Researcher: How does an antibody hold a surface where charged side chains, which need polar partners, lie among aromatic rings and prolines, which suit nonpolar ones? The target is a DUF771 domain-containing protein from Carnobacteriaceae.

Target sequence: MQTLDIQVQVPEDHVLIKRTELDELKNNDLTGKVWEMKDLSQATRRSADWLKEYILYPYRSDLEAFVKYPRGKGDRWKFGAKQMSRWLEDHLEEVM

Starting Fv: VH: QVQLQQSGSEMARPGASVKLPCKASGDDFDSYGTHWVKQRHGHGPEWIGNIWINDENTNYAEKFKNKVTLTVDRSSRTVYMHLSRLTSEDSAVYYCTRFEGGLNQHYWGQGTSLTVSS VL: DILMTQTPLSLPVSLGDQASISCRSSQNFKSKLLLVGFEWYLQRPGQSPKLLIYKVSNRASGVPDRFSGSGSGTDFTLKISRVEAEDLGIYYCFQSVGKPPTFGGGTKLEIK

Modelled complex:
């Protein structure tokens, strides 16, 4: 494996931040983002099976507008991140 | 309205395999998971595993991972539980069910009584 | 696995009595979101289990209002205000919050 040694100067009008801090700033804006199941699990702190059992299938008629349900073996879940987050916030009482 | 139809009785020899059907009727066959429960005579129920119809994703309790395989045939609207290398400890009633996660109605099959004897 | 411990194991009653069945989980269900997975079942002789209570305290469809559930954390209770003959059988608590889902050991409600 080749390695490349580089030197990077930071201009006075720029700062170095950790990649994790940059990612956190970007993740606060959900517009246009597509979540997969692991993103939804992380955001809700619930397992995929819990989410399927208590949210995704019981509320399918609400969610189909912005959630792609798998259509066969190996097909993947996809979520409109902003729409899904808003739906969860609006329905906290029902799922709680 | 959902109904889960199971066979009433099944017999098998030790060491054989058996395939227990659970046929769903009603509209939303592929909108829920199908769960399986074992109940030996005189004992409480044990959860075996489930299958999500849409993606065929399966989960098993650790105790059953090497005993049970769940499959689905969408054309017949039937979930199958495959039991392998049968022993007398596999003699039990096996239920299929749709728990419907936190909703006011669950659906249970009437159960299949499996007898394993030589 | 989450252990669900029911007491008593057997509960003899007279018709019309109040009955109370306890279930203790080995894990604390700290949030209301986790409580959606706590249920009570009745299994009458020769029948499959029937859902009585879901989400700790909500009666399932067709269940009479003499059945009530309560509890939080690790301690849950099913009460029957006036026992009728049709209430006899084995009661199970159930959790589907953790993996695997687990049932309690059962409480047999029977006539003295």
């Amino acid at each position: 494996m080749q390695t490349l040694d580089i030197q990077v100067q930071v201009p006075e009008d720029h700062v170095l931040i950790k990649r994790t801090e940059l990612d956190e700033l970007k993740n606060n804006d959900l517009t246009g983002k597509v979540w997969e199941m692991k993103d939804l699990s992380q955001a809700t702190r619930r397992s995929a099976d819990w989410l399927k059992e208590y949210i995704l299938y019981p509320y399918r008629s609400d969610l189909e507008a912005f959630v792609k349900y798998p259509r066969g073996k190996g097909d993947r879940w996809k979520f409109g991140a902003k729409q899904m987050s808003r739906w969860l916030e609006d329905h906290l009482e029902e799922v709680m | 309205q959902v109904q889960l139809q199971q066979s009433g009785s099944e017999m098998a020899r030790p060491g054989a395999s058996v395939k227990l059907p659970c046929k769903a009727s009603g509209d939303d066959f592929d909108s829920y998971g199908t769960h399986w429960v074992k109940q030996r005579h005189g004992h409480g129920p044990e959860w075996i595993g489930n299958i999500w119809i849409n993606d065929e994703n399966t989960n098993y309790a650790e105790k059953f991972k090497n005993k049970v395989t769940l499959t689905v045939d969408r054309s017949s609207r039937t979930v199958y539980m495959h039991l392998s290398r049968l022993t007398s400890e596999d003699s039990a009633v096996y239920y299929c069910t749709r728990f419907e996660g936190g909703l006011n109605q669950h659906y249970w099959g009437q159960g299949t009584s499996l007898t394993v004897s030589s | 696995d989450i252990l669900m411990t029911q007491t008593p194991l057997s509960l003899p009653v007279s018709l019309g009595d109040q009955a109370s069945i306890s279930c203790r989980s080995s894990q604390n269900f700290k949030s209301k979101l986790l409580l959606v997975g706590f249920e009570w079942y009745l299994q009458r002789p020769g029948q499959s289990p029937k859902l009585l209570i879901y989400k700790v305290s909500n009666r399932a469809s067709g269940v009479p209002d003499r059945f009530s559930g309560s509890g939080s954390g690790t301690d849950f209770t099913l009460k029957i205000s006036r026992v009728e003959a049709e209430d006899l059988g084995i009661y199970y608590c159930f959790q589907s919050v953790g993996k695997p889902p687990t049932f309690g050991g059962g409480t047999k409600l029977e006539i003295k």

Modeller: Every structure and outcome here comes from prediction, not measurement. Numbering is sequential along each chain. H: and L: mark the binder's heavy and light chains, and unprefixed residues are the target's.

Researcher: True or false: valine in place of L:Leu33, in CDR-L1, changes binding very little.

Modeller: True, as predicted. Valine keeps leucine's packing on Arg46 and Trp50 but exchanges Val95 and Met96 for Leu16. The patch seems to accept a shorter hydrocarbon, and the starting design remains the running best.

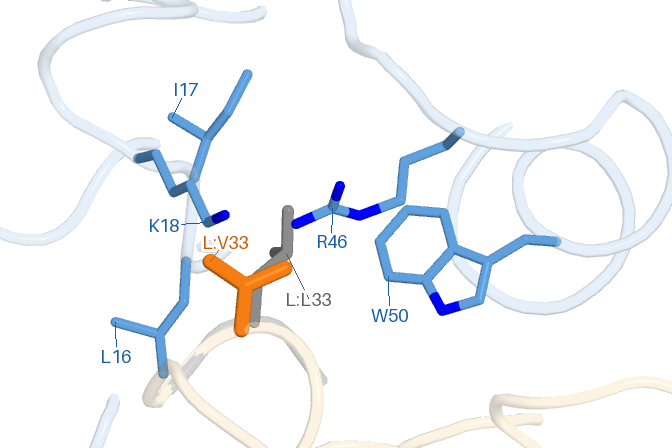
Valine in place of L:Leu33 near Leu16, Arg46 and Trp50, with the old side chain gray, the new orange and the target's residues blue. Throughout, dashed lines are the polar contacts of just the one model drawn; the text goes by what most predictions agree on, which may be fewer bonds.

Researcher: Does methionine in place of H:Tyr32, with phenylalanine in place of L:Val36, reduce affinity?

Modeller: No, predicted affinity holds. Methionine gives up a faint contact with Tyr57, while phenylalanine adds Val95 to valine's partners, Trp50, Tyr54 and Met96. Asp49 trades a salt bridge with L:Lys99 for a hydrogen bond with H:Asn50. Neither edit is kept.

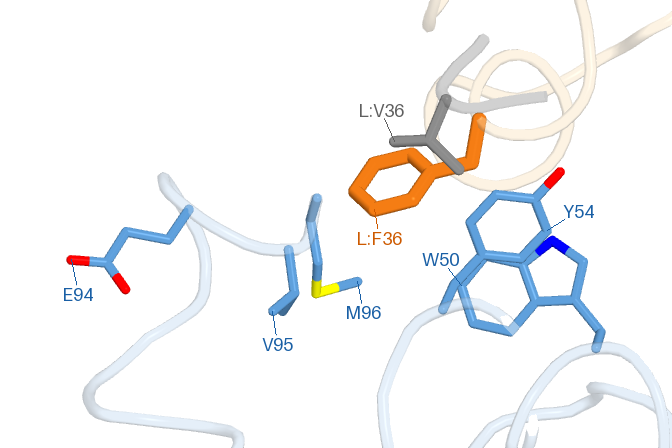
Phenylalanine in place of L:Val36, near Trp50, Tyr54, Val95 and Met96.

Researcher: After histidine in place of H:Phe99 and tyrosine in place of L:Leu33, how well does it bind?

Modeller: Probably about as well as before, so both are dropped. In CDR-H3, histidine hydrogen-bonds to Glu53, which phenylalanine only grazed, and rests against Tyr54. Tyrosine gives up leucine's partners for Leu92. Gains and losses may cancel.

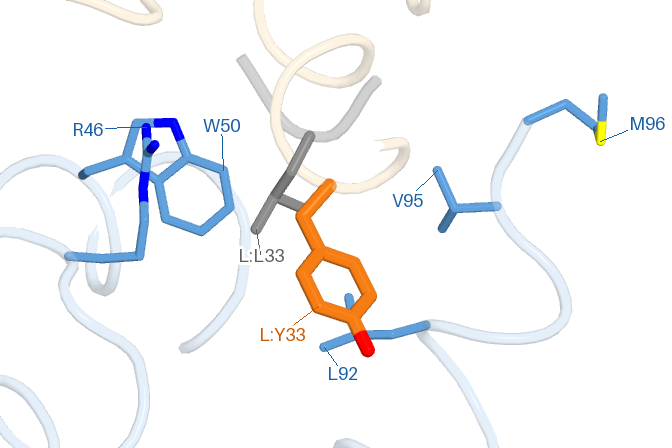
Tyrosine in place of L:Leu33, near Arg46, Trp50, Leu92 and Met96.

Researcher: True or false: tyrosine in place of H:Asn57, in CDR-H2, changes binding very little.

Modeller: False; predicted binding deteriorates, and the edit is discarded. Asparagine sits lightly against Asp49 and Lys52. The tyrosine variant cannot be placed reliably, so crowding by the ring is only a guess.

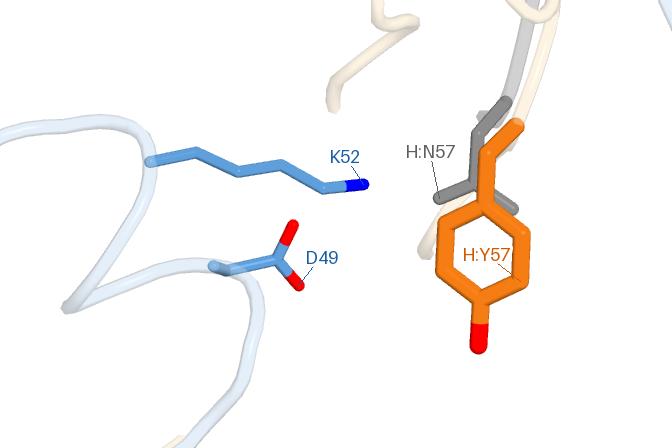
Tyrosine in place of H:Asn57, near Asp49 and Lys52.

Researcher: Does alanine in place of H:Asn54, with lysine in place of H:Gly102, reduce affinity?

Modeller: No, it raises predicted affinity greatly, and this becomes the running best. Alanine loses asparagine's hydrogen bonds to Tyr57 and the Pro70 backbone but keeps the main-chain bond to Gly72. Where glycine only brushed Tyr54, lysine lies against Pro58 and Tyr59, whose rings plausibly suit its long hydrocarbon stem. Hydrogen bonds shift elsewhere too, with H:Asn50 reaching Asp49 and H:Asn57 reaching Lys52. Neither edit can be credited alone.

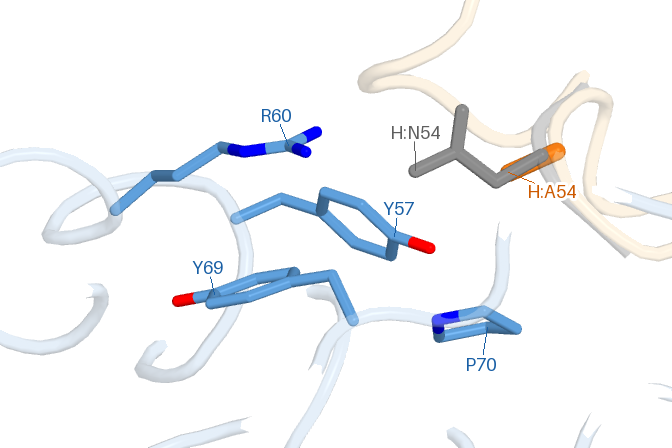
Alanine in place of H:Asn54, near Tyr57, Arg60, Tyr69 and Pro70.

Researcher: After alanine in place of L:Leu33, how well does it bind?

Modeller: Probably about as well as before. Packing on Arg46 and Met96 gives way to a hydrogen bond from the binder's backbone to Arg46. Leucine stays, though its bulk appears dispensable.

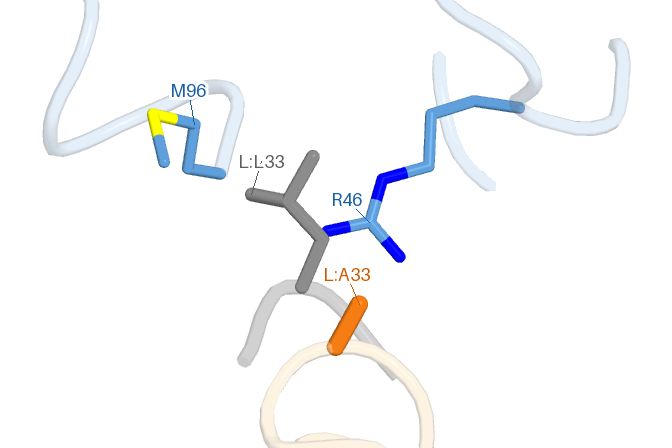
Alanine in place of L:Leu33, near Arg46 and Met96.

Researcher: True or false: valine in place of H:Asp55, in CDR-H2, changes binding very little.

Modeller: False; predicted binding deteriorates sharply, so aspartate stays. It rests on Pro70, whereas the valine variant has no trustworthy pose. A branched, nonpolar residue may suit this loop poorly, with Lys52 and Lys73 nearby.

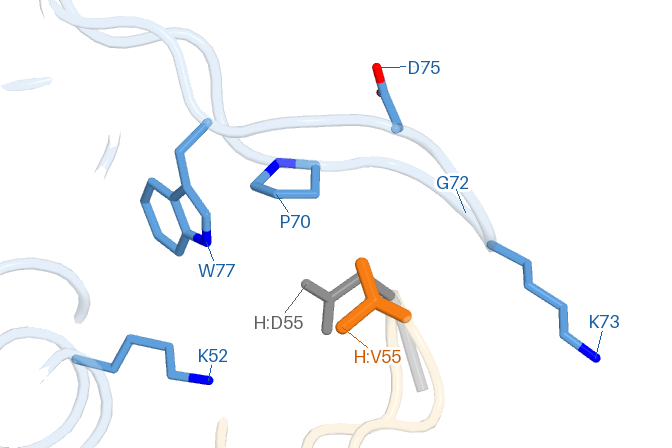
Valine in place of H:Asp55, near Lys52, Pro70, Lys73 and Trp77.

Researcher: Does glycine in place of H:Asn59 reduce affinity?

Modeller: No, predicted affinity stays as it is. This CDR-H2 residue's hydrogen bond to Asp49 disappears, as does that from H:Asn57 to Lys52, but L:Lys99 regains its salt bridge with Asp49, perhaps compensating. The edit is not kept.

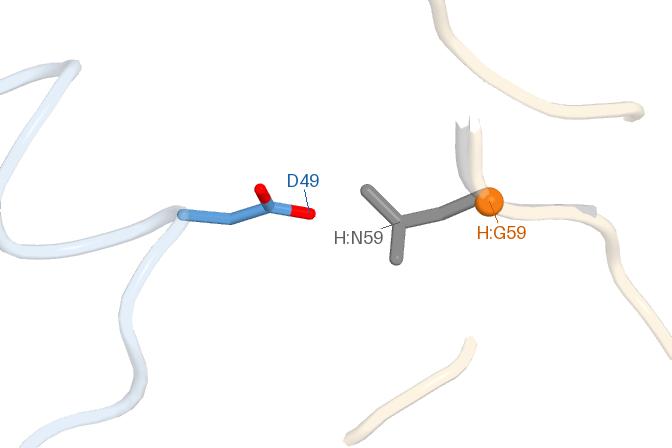
Glycine in place of H:Asn59, near Asp49.

Researcher: After alanine in place of H:Gly101, how well does it bind?

Modeller: Probably better than before, and this is the new running best. Glycine merely skims Glu53, Tyr54 and Pro58, while alanine settles against the latter two. Its methyl likely fills a small gap between their rings and may also steady CDR-H3.

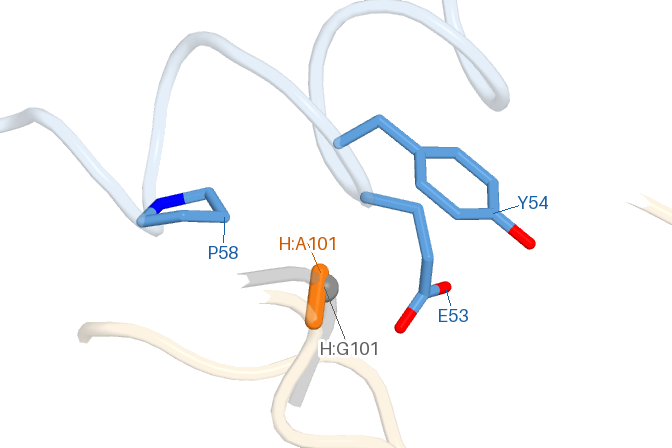
Alanine in place of H:Gly101, near Glu53, Tyr54 and Pro58.

Researcher: True or false: glutamate in place of H:Asp55, with aspartate in place of H:Glu56, changes binding very little.

Modeller: False; predicted binding deteriorates, and both are dropped. The longer H:Glu55 keeps Pro70 and adds a salt bridge with Lys52 and hydrogen bonds to Tyr57, Trp77 and the Lys73 backbone. H:Asp56 still leans on Lys73. H:Ser31 loses a hydrogen bond to Arg60, but the contacts hardly explain the decline.

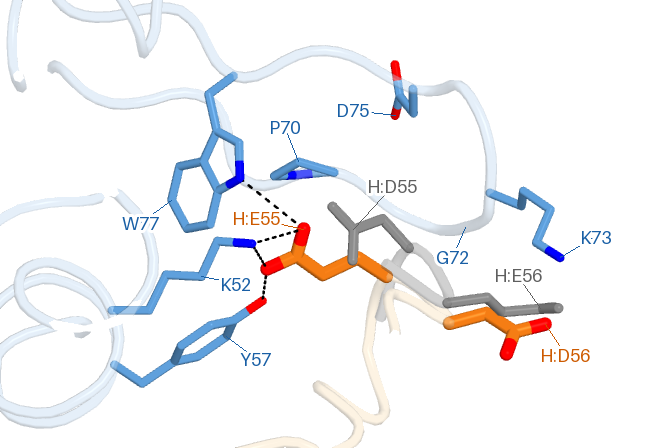
Glutamate in place of H:Asp55 and aspartate in place of H:Glu56, near Lys52, Tyr57, Pro70, Lys73 and Trp77.

Researcher: Does methionine in place of L:Ser96, in CDR-L3, reduce affinity?

Modeller: No, the prediction is essentially unchanged, so serine stays. Methionine lies against Glu53 and Tyr54, where serine only grazed Tyr54, but H:Phe99 loses its contact with that ring. One nonpolar partner may simply replace another.

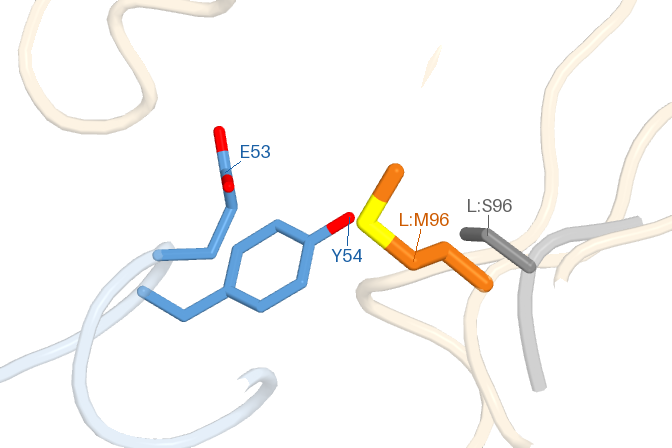
Methionine in place of L:Ser96, near Glu53 and Tyr54.

Researcher: After leucine in place of L:Lys99, also in CDR-L3, how well does it bind?

Modeller: Probably better than before, making this the running best. Lysine has no lasting contact by this step, and leucine only brushes Asp49. The benefit may be indirect: H:Trp52 now presses on Asp49, L:Leu33 on Leu92 and L:Leu34 on Arg46.

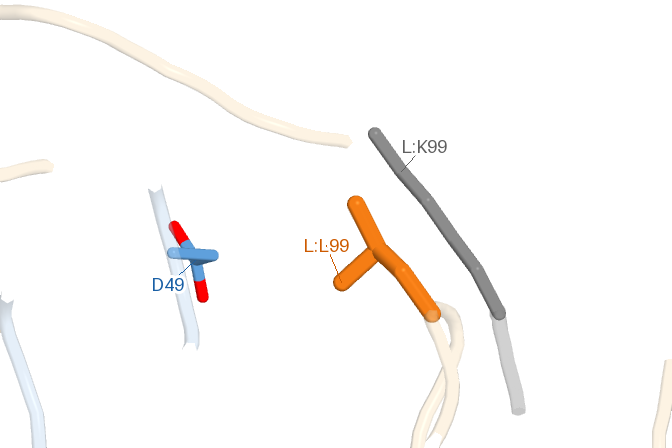
Leucine in place of L:Lys99, near Asp49.

Researcher: True or false: leucine in place of L:Gly37, in CDR-L1, changes binding very little.

Modeller: False; predicted binding deteriorates, so glycine stays. Leucine packs against Tyr54, which glycine hardly reaches, but L:Leu33 loses Trp50 and Leu92, and L:Leu34 loses Arg46. The added bulk may push the loop out of position.

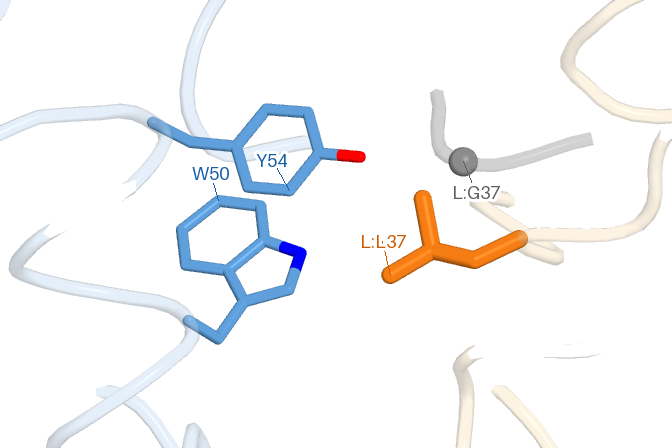
Leucine in place of L:Gly37, near Trp50 and Tyr54.

Researcher: Does asparagine in place of H:Ser31, in CDR-H1, reduce affinity?

Modeller: No, predicted affinity is about the same, and serine stays. Both hydrogen-bond to Arg60, and asparagine's added contact with Tyr57 apparently matters little.

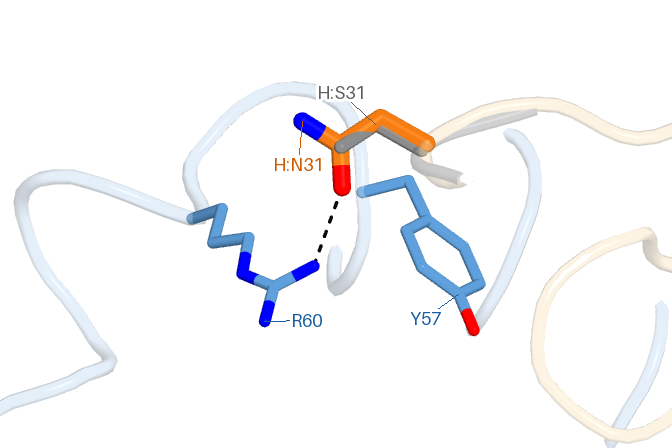
Asparagine in place of H:Ser31, near Tyr57 and Arg60.

Researcher: After isoleucine in place of L:Val36, how well does it bind?

Modeller: Probably about as well as before, so valine stays. Isoleucine keeps Tyr54 and Met96 and also reaches Trp50. Valine may already cover enough of this nonpolar patch.

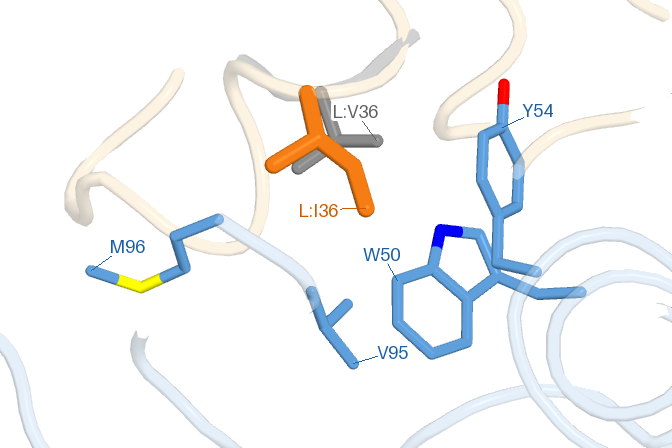
Isoleucine in place of L:Val36, near Trp50, Tyr54 and Met96.

Researcher: True or false: threonine in place of H:Asn57 changes binding very little.

Modeller: True, as modelled, and asparagine stays. Threonine preserves the hydrogen bond to Lys52, suggesting that a compact polar residue suffices where tyrosine fared worse.

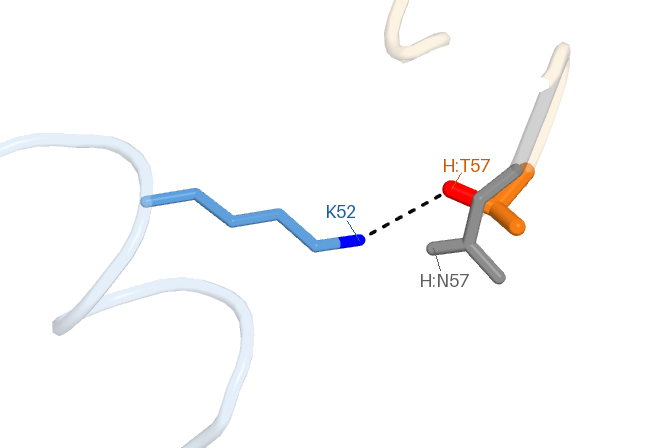
Threonine in place of H:Asn57, near Lys52.

Researcher: Which design is best overall?

Modeller: The one carrying H:Ala54, H:Ala101, H:Lys102 and L:Leu99. It is predicted to bind far better than the start, with a confidently modelled interface.

Final Fv: VH: QVQLQQSGSEMARPGASVKLPCKASGDDFDSYGTHWVKQRHGHGPEWIGNIWIADENTNYAEKFKNKVTLTVDRSSRTVYMHLSRLTSEDSAVYYCTRFEAKLNQHYWGQGTSLTVSS VL: DILMTQTPLSLPVSLGDQASISCRSSQNFKSKLLLVGFEWYLQRPGQSPKLLIYKVSNRASGVPDRFSGSGSGTDFTLKISRVEAEDLGIYYCFQSVGLPPTFGGGTKLEIK

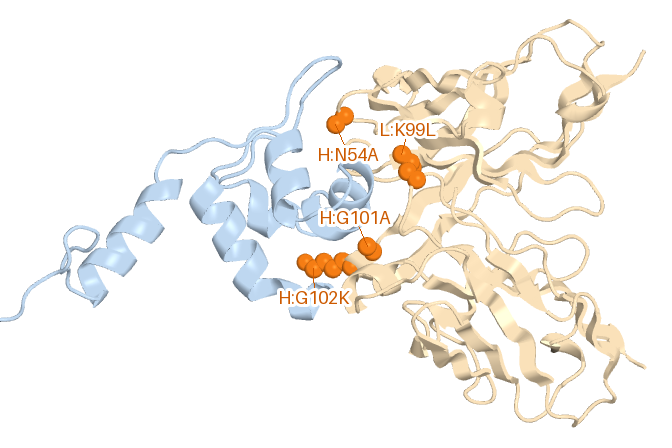
The final complex, with the target pale blue, the binder pale orange and side chains that differ from the start as orange spheres.

Researcher: What does this target want from a binder?

Modeller: The predictions favor polar partners for its charges and closely fitted nonpolar ones for its rings. H:Trp52 spans Asp49, Lys52, Glu53 and Tyr57, while H:His35 hydrogen-bonds to Glu53 and H:Asn50 to Asp49, though none of the three was varied. Small polar residues suit H:31 and H:57, facing Arg60 and Lys52.

Around Tyr54, Pro58 and Tyr59, the predictions favor a methyl at H:101 and a long lysine at H:102, the latter only as a pair with H:Ala54. They prefer leucine to lysine at L:99. L:33 and L:36 cover the patch around Trp50 and Met96 and tolerate several sizes.

They favor keeping aspartate at H:55 and glycine at L:37, and avoiding valine at H:55, the exchange of acids between H:55 and H:56, and tyrosine at H:57. Extra contacts alone do not promise better predicted binding, especially when neighbouring residues lose theirs.